The target is a BPM/SPOP BACK domain-containing protein from Poales.

Target sequence: MDDGEEAAAVMAQYLLVAADRYGMERLKKVCEDVLFRHVVVATAATSLALAEQHDCPELKDAILRFVTSPARLKAVMASDGYEHLITSFPSIATEILAMLAAQLST

Starting antibody Fv, with heavy (HC) and light (LC) chains each numbered sequentially: VH: QVHLQQSGAELMKPGASVKISCKATGYLFTFAPMEWVKQRPGHGLEWLGEIDLDDGNIHYNEKFKGKATFTTDTSSNTAYMQLSSLTSEDSAVYYCSRTEGIYPFAYWGQGTSVTVSS VL: DIVMTQATPSIPVTPGESVSISCRSNKSFDSEVALRYIYWFLQRPGQSPRLLIFRLSSRASGVPDRFSGSGSGTAFTLRISRVEAADVGIYFCLQGFYNPKTFGAGTKLELK

Predicted complex (target, then binder):
């Protein structure tokens, strides 16, 4: 476990929320990039929920690409944040299914 | 400060194989795939496929399956593409490309020219 | 395979003009998710491609706001307002949602 990575991700989450609340668009963009650089399986569902909640469409898409990897999806679905994500934003499950279906059309 | 450095130009005979390298220096998002792209004059850009540097998952463009083989060396931060059974149709510039943070396809190597002589 | 068609191979422009570059697919991108995988690139003479637009309409880092992307269904557009001499080159669209990812053939922007 990388404690420094997780702490940086948690700080970026708090700063993202504050930047969104106070309309600080440049700070918000910096926080999005920091959040994505520190995404791991354990934090992916929480970060995706934050991106959806705070209207971060580029961050949302980047995390969706991360979680729809065949190797990572199973682990993300087992993570602590997954149930909250799907309960709060059920459209995310539909988006994941659409992305998986596109891969099968080969 | 991220840079993708590709191996130099190759002059090859028909039927041979060639291996192109793409070395990443500086900080890179480790979960983004390395994309490979072919460019021939008059044929534009063609996507050859991608290899995920974290889980090793590979997606080949079916048109190039068997022609191109992707490998990586994580210890040197280098991706490789081997082209086998070279023909004149393989003469092209080949690019590698990767994500920067939230920006997909943000980094491109300088290109590797492969020329297959007759 | 998804075919991305850029019907116009070359567009002559005068600096200061606005121009639109079209890209059409042979499959409708009706899903909001699929539209997020529409990209635009510029390749200047002698250079590697450079990302301009991703996620249909989001500008890459350092791309001025005179570049904009839009589209839906089968029709996608890159608009360049107030064209500059540095904008000369070949513009490619890409769809990256359906495998294999496929590029348009390119539209060359050149000065009159």
């Amino acid at each position: 476990m990388d404690d420094g990575e997780e702490a940086a991700a948690v700080m970026a989450q708090y700063l993202l929320v504050a930047a969104d609340r106070y309309g600080m668009e440049r700070l918000k963009k910096v926080c999005e990039d920091v959040l994505f650089r520190h995404v791991v399986v354990a934090t992916a569902a929480t970060s995706l929920a934050l991106a959806e909640q705070h209207d971060c469409p580029e961050l949302k898409d980047a995390i969706l690409r991360f979680v729809t990897s065949p190797a990572r999806l199973k682990a993300v679905m087992a993570s602590d944040g997954y149930e909250h994500l799907i309960t709060s934003f059920p459209s995310i499950a539909t988006e994941i299914l659409a992305m998986l279906a596109a891969q099968l059309s080969t | 400060q991220v840079h993708l450095q590709q191996s130099g130009a190759e002059l090859m005979k028909p039927g041979a194989s060639v291996k192109i390298s793409c070395k990443a220096t500086g900080y890179l998002f480790t979960f983004a795939p390395m994309e490979w792209v072919k460019q021939r004059p008059g044929h534009g850009l063609e996507w050859l496929g991608e290899i995920d540097l974290d889980d090793g998952n590979i997606h080949y463009n079916e048109k190039f399956k068997g022609k191109a083989t992707f490998t990586t060396d994580t210890s040197s931060n280098t991706a490789y593409m081997q082209l086998s059974s070279l023909t004149s149709e393989d003469s092209a510039v080949y690019y590698c490309s990767r994500t920067e943070g939230i920006y997909p396809f943000a980094y491109w190597g300088q290109g590797t020219s492969v020329t297959v002589s007759s | 395979d998804i075919v991305m068609t850029q019907a116009t191979p070359s567009i002559p422009v005068t600096p200061g003009e606005s121009v639109s570059i079209s890209c059409r697919s042979n499959k409708s991108f009706d899903s909001e998710v699929a539209l997020r995988y529409i990209y635009w690139f510029l390749q200047r003479p002698g250079q590697s491609p450079r990302l301009l637009i991703f996620r249909l309409s989001s500008r890459a880092s350092g791309v001025p706001d005179r570049f904009s992307g839009s589209g839906s269904g089968t029709a996608f557009t890159l608009r360049i307002s107030r064209v500059e001499a540095a904008d000369v080159g070949i513009y490619f669209c890409l769809q990256g949602f359906y495998n294999p990812k496929t590029f348009g053939a390119g539209t060359k922007l050149e000065l009159k």

All structures and binding effects are computational predictions, not experimental measurements.

The first design carries HC p.Phe31Leu + p.Pro33Ile. HC Phe31 packs against target Phe66, while HC Pro33 has no stable contact. With these mutations, the modelled complex seems far more tightly bound, and the design becomes the template. HC Leu31 reaches target Phe36 as well as Phe66, and HC Asp55 gains a salt bridge to target Arg72. HC Ile33 makes no stable contact but may reposition the loops; the two contributions cannot be separated.

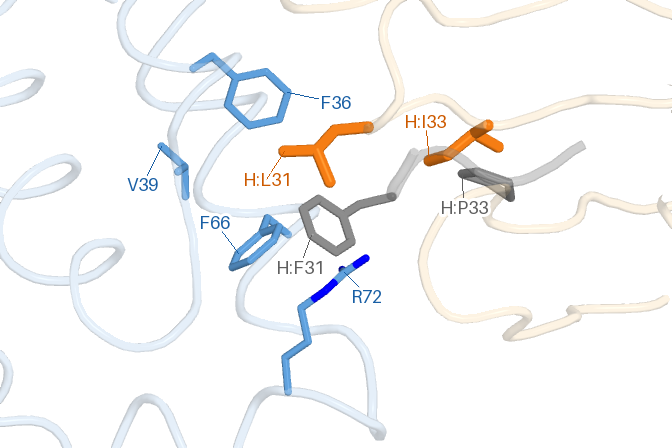
HC p.Phe31Leu + p.Pro33Ile (old side chains gray, new orange) with target Phe36, Val39, Phe66 and Arg72 (blue). The close-ups each come from a single predicted structure, whose polar contacts are dashed; the text follows the consensus of the predictions, so the two can differ.

Next is HC p.Phe29Gln + p.Ile102Trp + p.Tyr103Glu. HC Phe29 rests on target Phe36 and Arg37, HC Ile102 sits among target Glu32, Phe36, Glu58, Leu59 and Ala62, and HC Tyr103 grazes target Lys29. Predicted binding weakens. HC Gln29 only brushes the target, HC Glu103 has no stable partner, and HC Trp102 loses target Leu59 and Ala62, suggesting that its ring fits the site poorly.

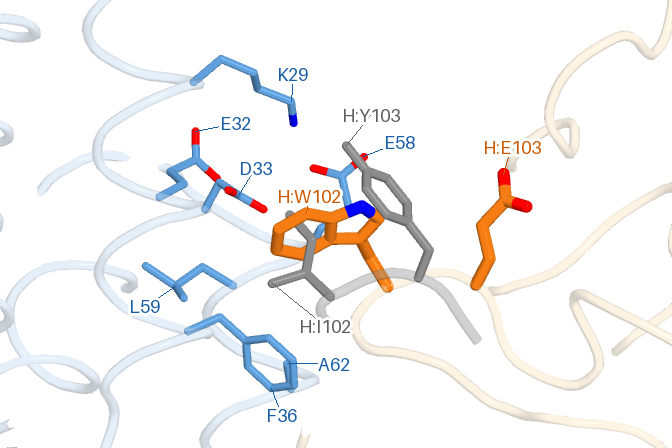
HC p.Ile102Trp + p.Tyr103Glu with target Lys29, Phe36, Leu59 and Ala62.

HC p.Gly101Asp + p.Ile102Val + LC p.Tyr98Glu alters that same isoleucine, a glycine close to target Asp33 and Phe36, and a tyrosine on target Ala102. The combination is likely a large setback in predicted binding. No reliable pose emerges. Aspartate may crowd the glycine's position and repel target Asp33, while valine may underfill its site.

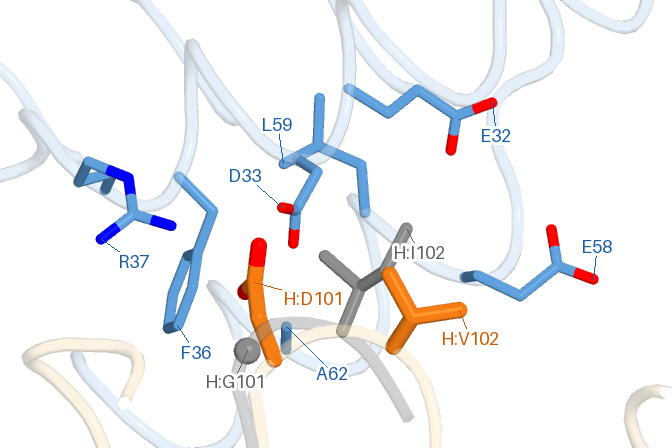
HC p.Gly101Asp + p.Ile102Val, overlaid on the template pose, with target Asp33, Phe36 and Leu59.

HC p.Asp55Glu + p.Ile102Trp + LC p.Phe97Leu also replaces the isoleucine. HC Asp55 hydrogen-bonds to target Ser69 and pairs with Arg72; LC Phe97 covers target Ala98, Met99 and Ala102. In summary, the prediction is a major setback. The binder cannot be placed with confidence, possibly because side-chain size changes at separate contact sites together.

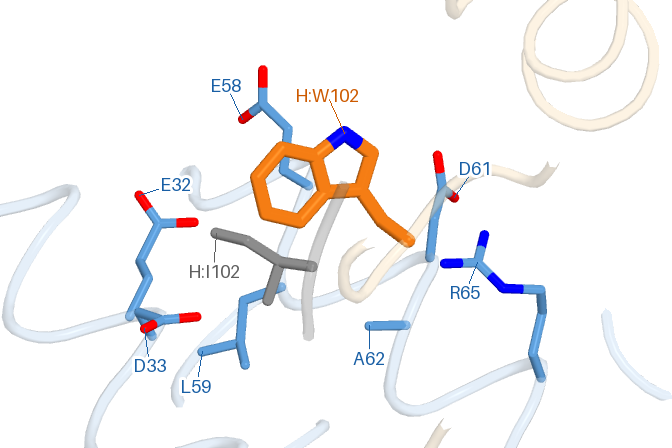
HC p.Ile102Trp, overlaid on the template pose, with target Glu32, Glu58, Leu59 and Ala62.

In HC p.Tyr27Phe + p.Asp55Gly + p.Asn57Gly, the outgoing tyrosine hydrogen-bonds to target Arg37, the aspartate engages target Ser69 and Arg72, and the asparagine touches target Pro70. The modelled complex seems about as tightly bound, and the template is retained. Those contacts fade, but the HC Gly56 backbone now bonds to target Ser69 and HC His59 meets target Pro70. A more flexible loop may be compensating.

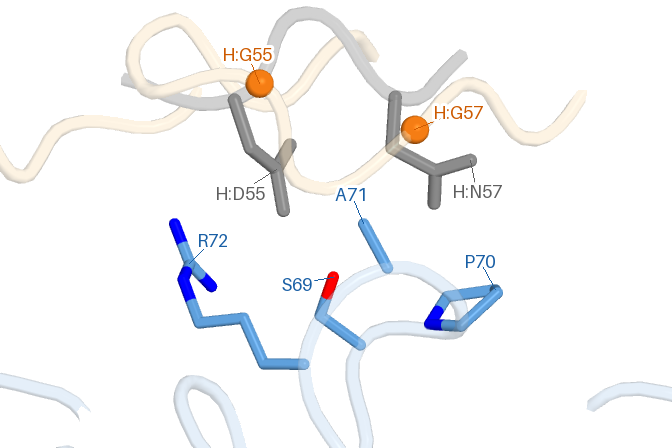
HC p.Asp55Gly + p.Asn57Gly with target Ser69, Pro70, Ala71 and Arg72.

HC p.Ile102Tyr + LC p.Tyr98Ile exchanges the isoleucine beside target Leu59 and the tyrosine on target Ala102. Computed binding weakens sharply. The pose is uncertain, so the cause is unresolved, although a bulky ring may again be a poor substitute for HC Ile102.

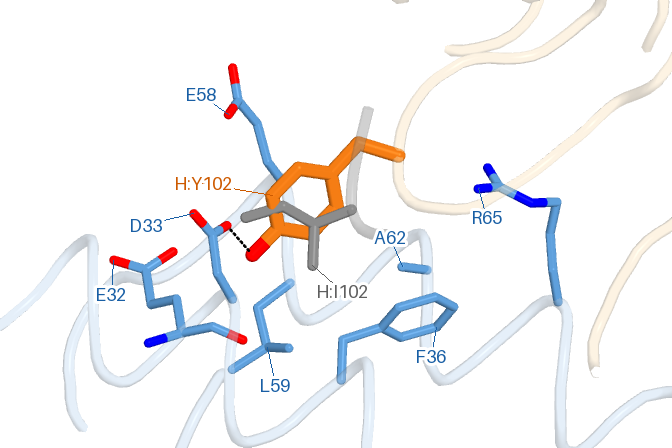
HC p.Ile102Tyr with target Phe36, Glu58, Leu59 and Ala62.

HC p.Ile102Met + LC p.Phe97Trp changes the residues lying against target Phe36 and Met99, respectively. The pair is likely a severe setback for predicted affinity. HC Met102 keeps most of its neighbours but loses target Phe36, as does HC Leu31, and LC Trp97 loses target Met99. Both replacements are hydrophobic, so shape appears to matter as well as chemistry.

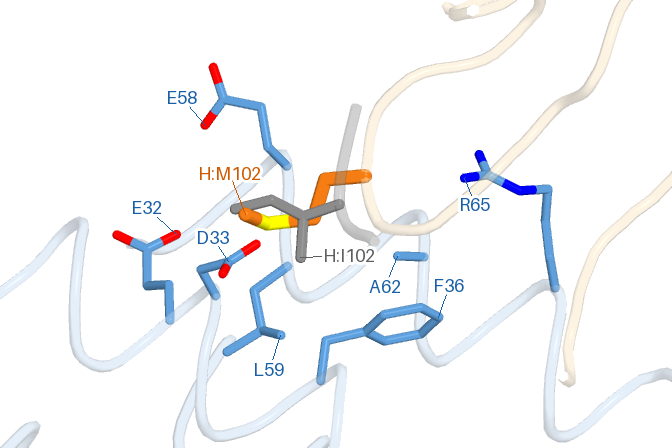
HC p.Ile102Met with target Asp33, Phe36, Leu59 and Ala62.

HC p.Asp55Ser + LC p.Arg36Leu + p.Tyr37Phe follows. HC Asp55 pairs with target Arg72, LC Arg36 bridges target Asp61 and Glu95, and LC Tyr37 lightly contacts target Asp61, Arg65 and Met99. The computed result is a large setback. No dependable pose is found. Since an earlier design tolerates losing HC Asp55, removal of the arginine's charge is the stronger suspect.

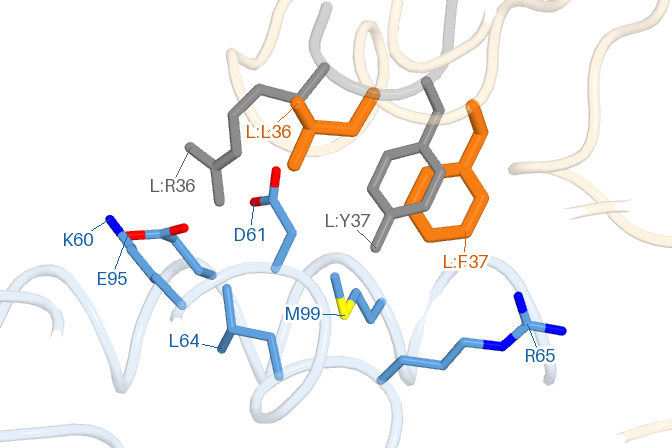
LC p.Arg36Leu + p.Tyr37Phe with target Asp61, Arg65, Glu95 and Met99.

HC p.Phe29Glu + LC p.Phe97Glu replaces rings that lie on target Phe36 and Arg37 and on target Ala98, Met99 and Ala102, respectively. The modelled complex seems much more loosely bound. Its geometry is unreliable, but placing carboxylates against nonpolar surface probably costs both packing and hydration.

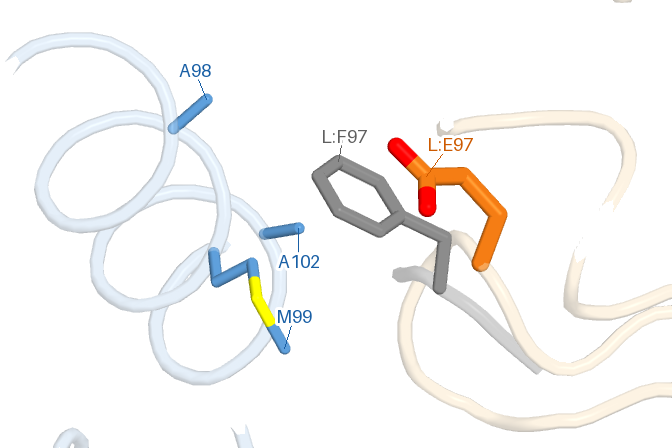
LC p.Phe97Glu with target Ala98, Met99 and Ala102.

In HC p.Glu100His + LC p.Ser58Tyr, the glutamate has no stable contact and the serine just reaches target Glu58. Predicted binding improves, and this design becomes the template. LC Tyr58 lies against target Pro57 and Glu58, plausibly adding buried surface. HC His100 has no stable partner, although removing a negative charge may also help against this acidic region.

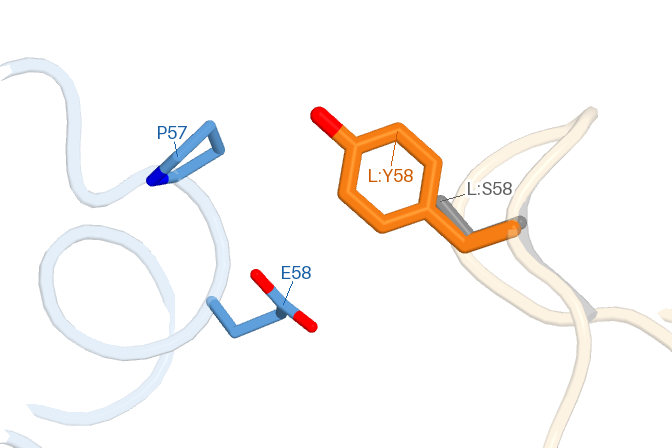
LC p.Ser58Tyr with target Pro57 and Glu58.

HC p.Asp55Glu + p.Asn57Asp alters the aspartate contacting target Ser69, Ala71 and Arg72 and the asparagine on target Pro70. The calculations suggest that it is a major setback. HC Glu55 keeps the salt bridge and HC Asp57 takes over the bond to target Ser69, but packing on target Pro70 and Ala71 disappears. These modest shifts do not fully explain the drop.

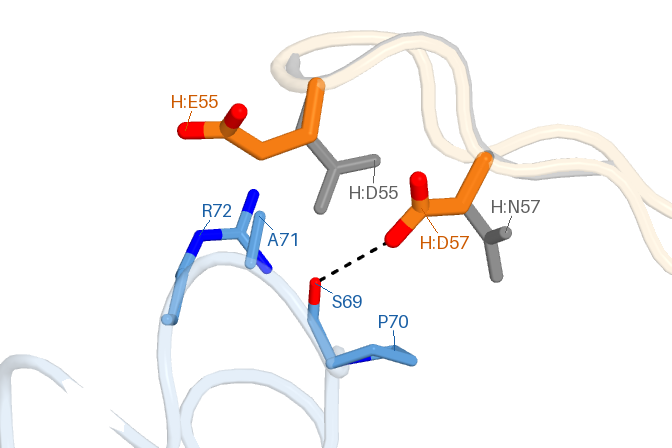
HC p.Asp55Glu + p.Asn57Asp with target Ser69, Pro70, Ala71 and Arg72.

HC p.Phe29Leu + p.Leu31Phe changes the residue on target Arg37 and restores the original ring at the position facing target Phe36 and Phe66. In summary, the predicted change is neutral, and the template stands. HC Leu29 and Phe31 preserve those contacts, and the latter adds target Arg72, while packing by HC Asp55 and Asn57 recedes. Either hydrophobic residue seems acceptable at these positions.

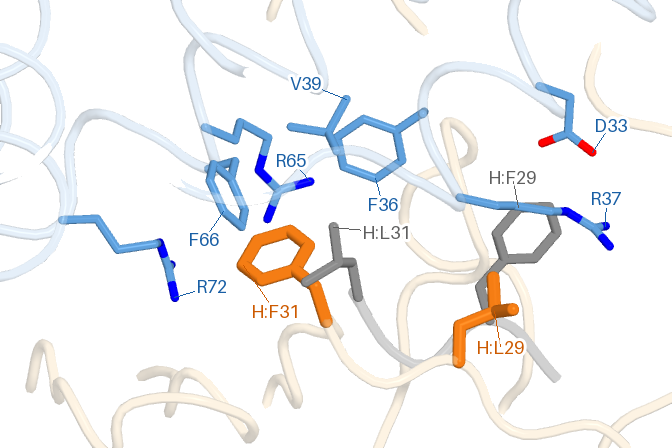
HC p.Phe29Leu + p.Leu31Phe with target Phe36, Arg37, Phe66 and Arg72.

HC p.Asp55Glu + LC p.Phe97Ile replaces the partner of target Arg72 and the ring over target Ala98, Met99 and Ala102. The computed complex seems far more loosely bound. HC Glu55 bonds to target Ser69 but lacks the salt bridge, and LC Ile97 reaches only target Ala102. The smaller side chain probably leaves this nonpolar patch poorly covered.

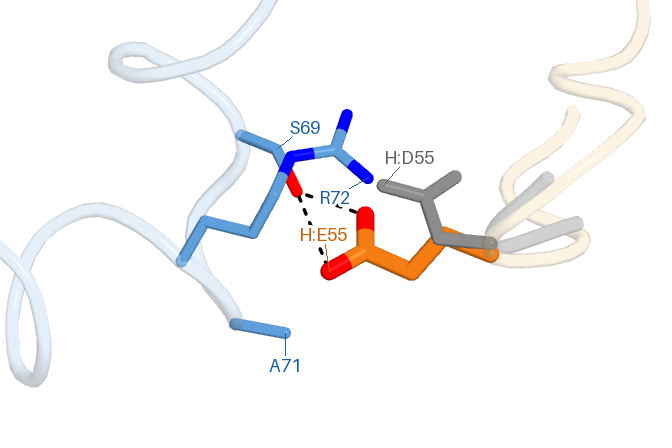
HC p.Asp55Glu with target Ser69, Ala71 and Arg72.

In HC p.Tyr27Ala + p.His59Ser + LC p.Val33Leu, the tyrosine hydrogen-bonds to target Arg37, the histidine skims target Gln103, and the valine contacts target Glu95. Predicted binding improves, making this design the template. LC Leu33 extends to target Met99, and neither new HC residue has a stable contact. HC Phe29 gains target Asp33, and HC Tyr103 gains target Glu58. Leucine's longer reach may contribute, but its effect is not isolated.

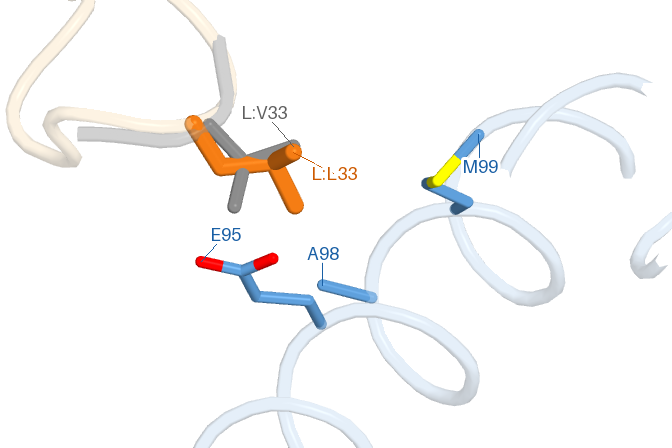
LC p.Val33Leu with target Glu95, Ala98 and Met99.

HC p.Asp52Gly + p.Gly101Thr + LC p.Arg36Lys changes an aspartate paired with target Arg72, the glycine near target Phe36, and the arginine bridging target Asp61 and Glu95. It is likely a large setback in modelled binding. No credible pose results. A lost salt bridge, crowding by threonine, or lysine's inability to mimic the broad guanidinium group could each be responsible.

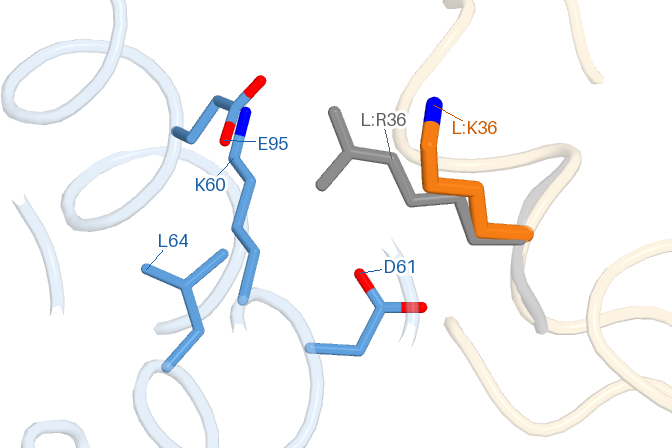
LC p.Arg36Lys, overlaid on the template pose, with target Lys60, Asp61 and Glu95.

LC p.Arg36Pro + p.Phe97Tyr replaces the same arginine and the ring on target Ala98, Met99 and Ala102. The prediction amounts to a severe setback. The binder's placement is uncertain. Proline removes the charge and may distort the loop, while tyrosine brings a hydroxyl to a nonpolar patch.

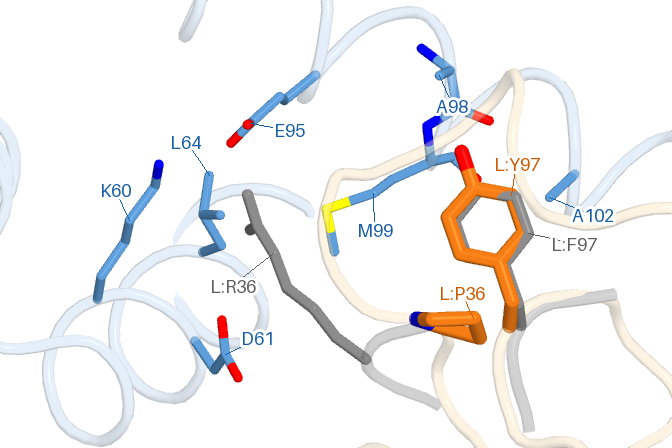
LC p.Arg36Pro + p.Phe97Tyr, overlaid on the template pose, with target Asp61, Glu95, Met99 and Ala102.

The best design carries HC p.Tyr27Ala + p.Phe31Leu + p.Pro33Ile + p.His59Ser + p.Glu100His and LC p.Val33Leu + p.Ser58Tyr. Its interface is modelled with confidence, and its predicted binding far exceeds that of the starting antibody.

Final sequence: VH: QVHLQQSGAELMKPGASVKISCKATGALFTLAIMEWVKQRPGHGLEWLGEIDLDDGNISYNEKFKGKATFTTDTSSNTAYMQLSSLTSEDSAVYYCSRTHGIYPFAYWGQGTSVTVSS VL: DIVMTQATPSIPVTPGESVSISCRSNKSFDSELALRYIYWFLQRPGQSPRLLIFRLSYRASGVPDRFSGSGSGTAFTLRISRVEAADVGIYFCLQGFYNPKTFGAGTKLELK

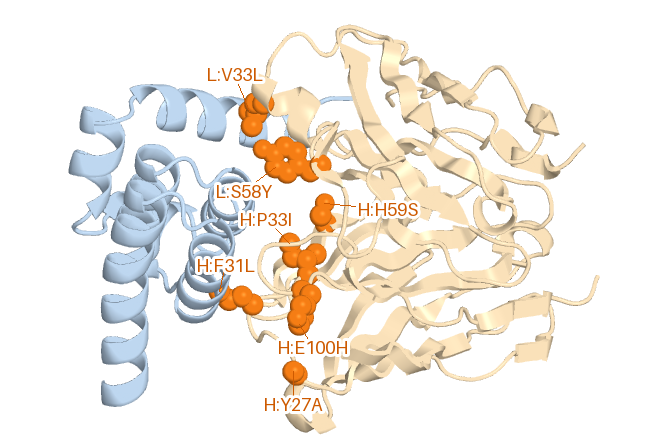
The final complex, with the target pale blue, the binder pale orange and mutated side chains as orange spheres.

The predictions favor fitted hydrophobic side chains on this target's helices: HC Ile102 among target Phe36, Leu59 and Ala62, LC Phe97 over target Ala98, Met99 and Ala102, and leucine or phenylalanine at HC positions 29 and 31. They also favor arginine at LC position 36 for target Asp61 and Glu95. Every design replacing HC Ile102, LC Phe97 or LC Arg36 fares worse, although always with other mutations present. The best design also pairs LC Arg55 with target Asp61, and HC Asp52, Asp54 and Asp55 with target Arg72, though the last aspartate appears dispensable.

Added packing from LC Tyr58 and Leu33 accompanies predicted gains, as does HC Ile33, which lacks stable contacts. The predictions argue against charges on the nonpolar patches, side chains at HC Gly101, and glutamate at HC position 55.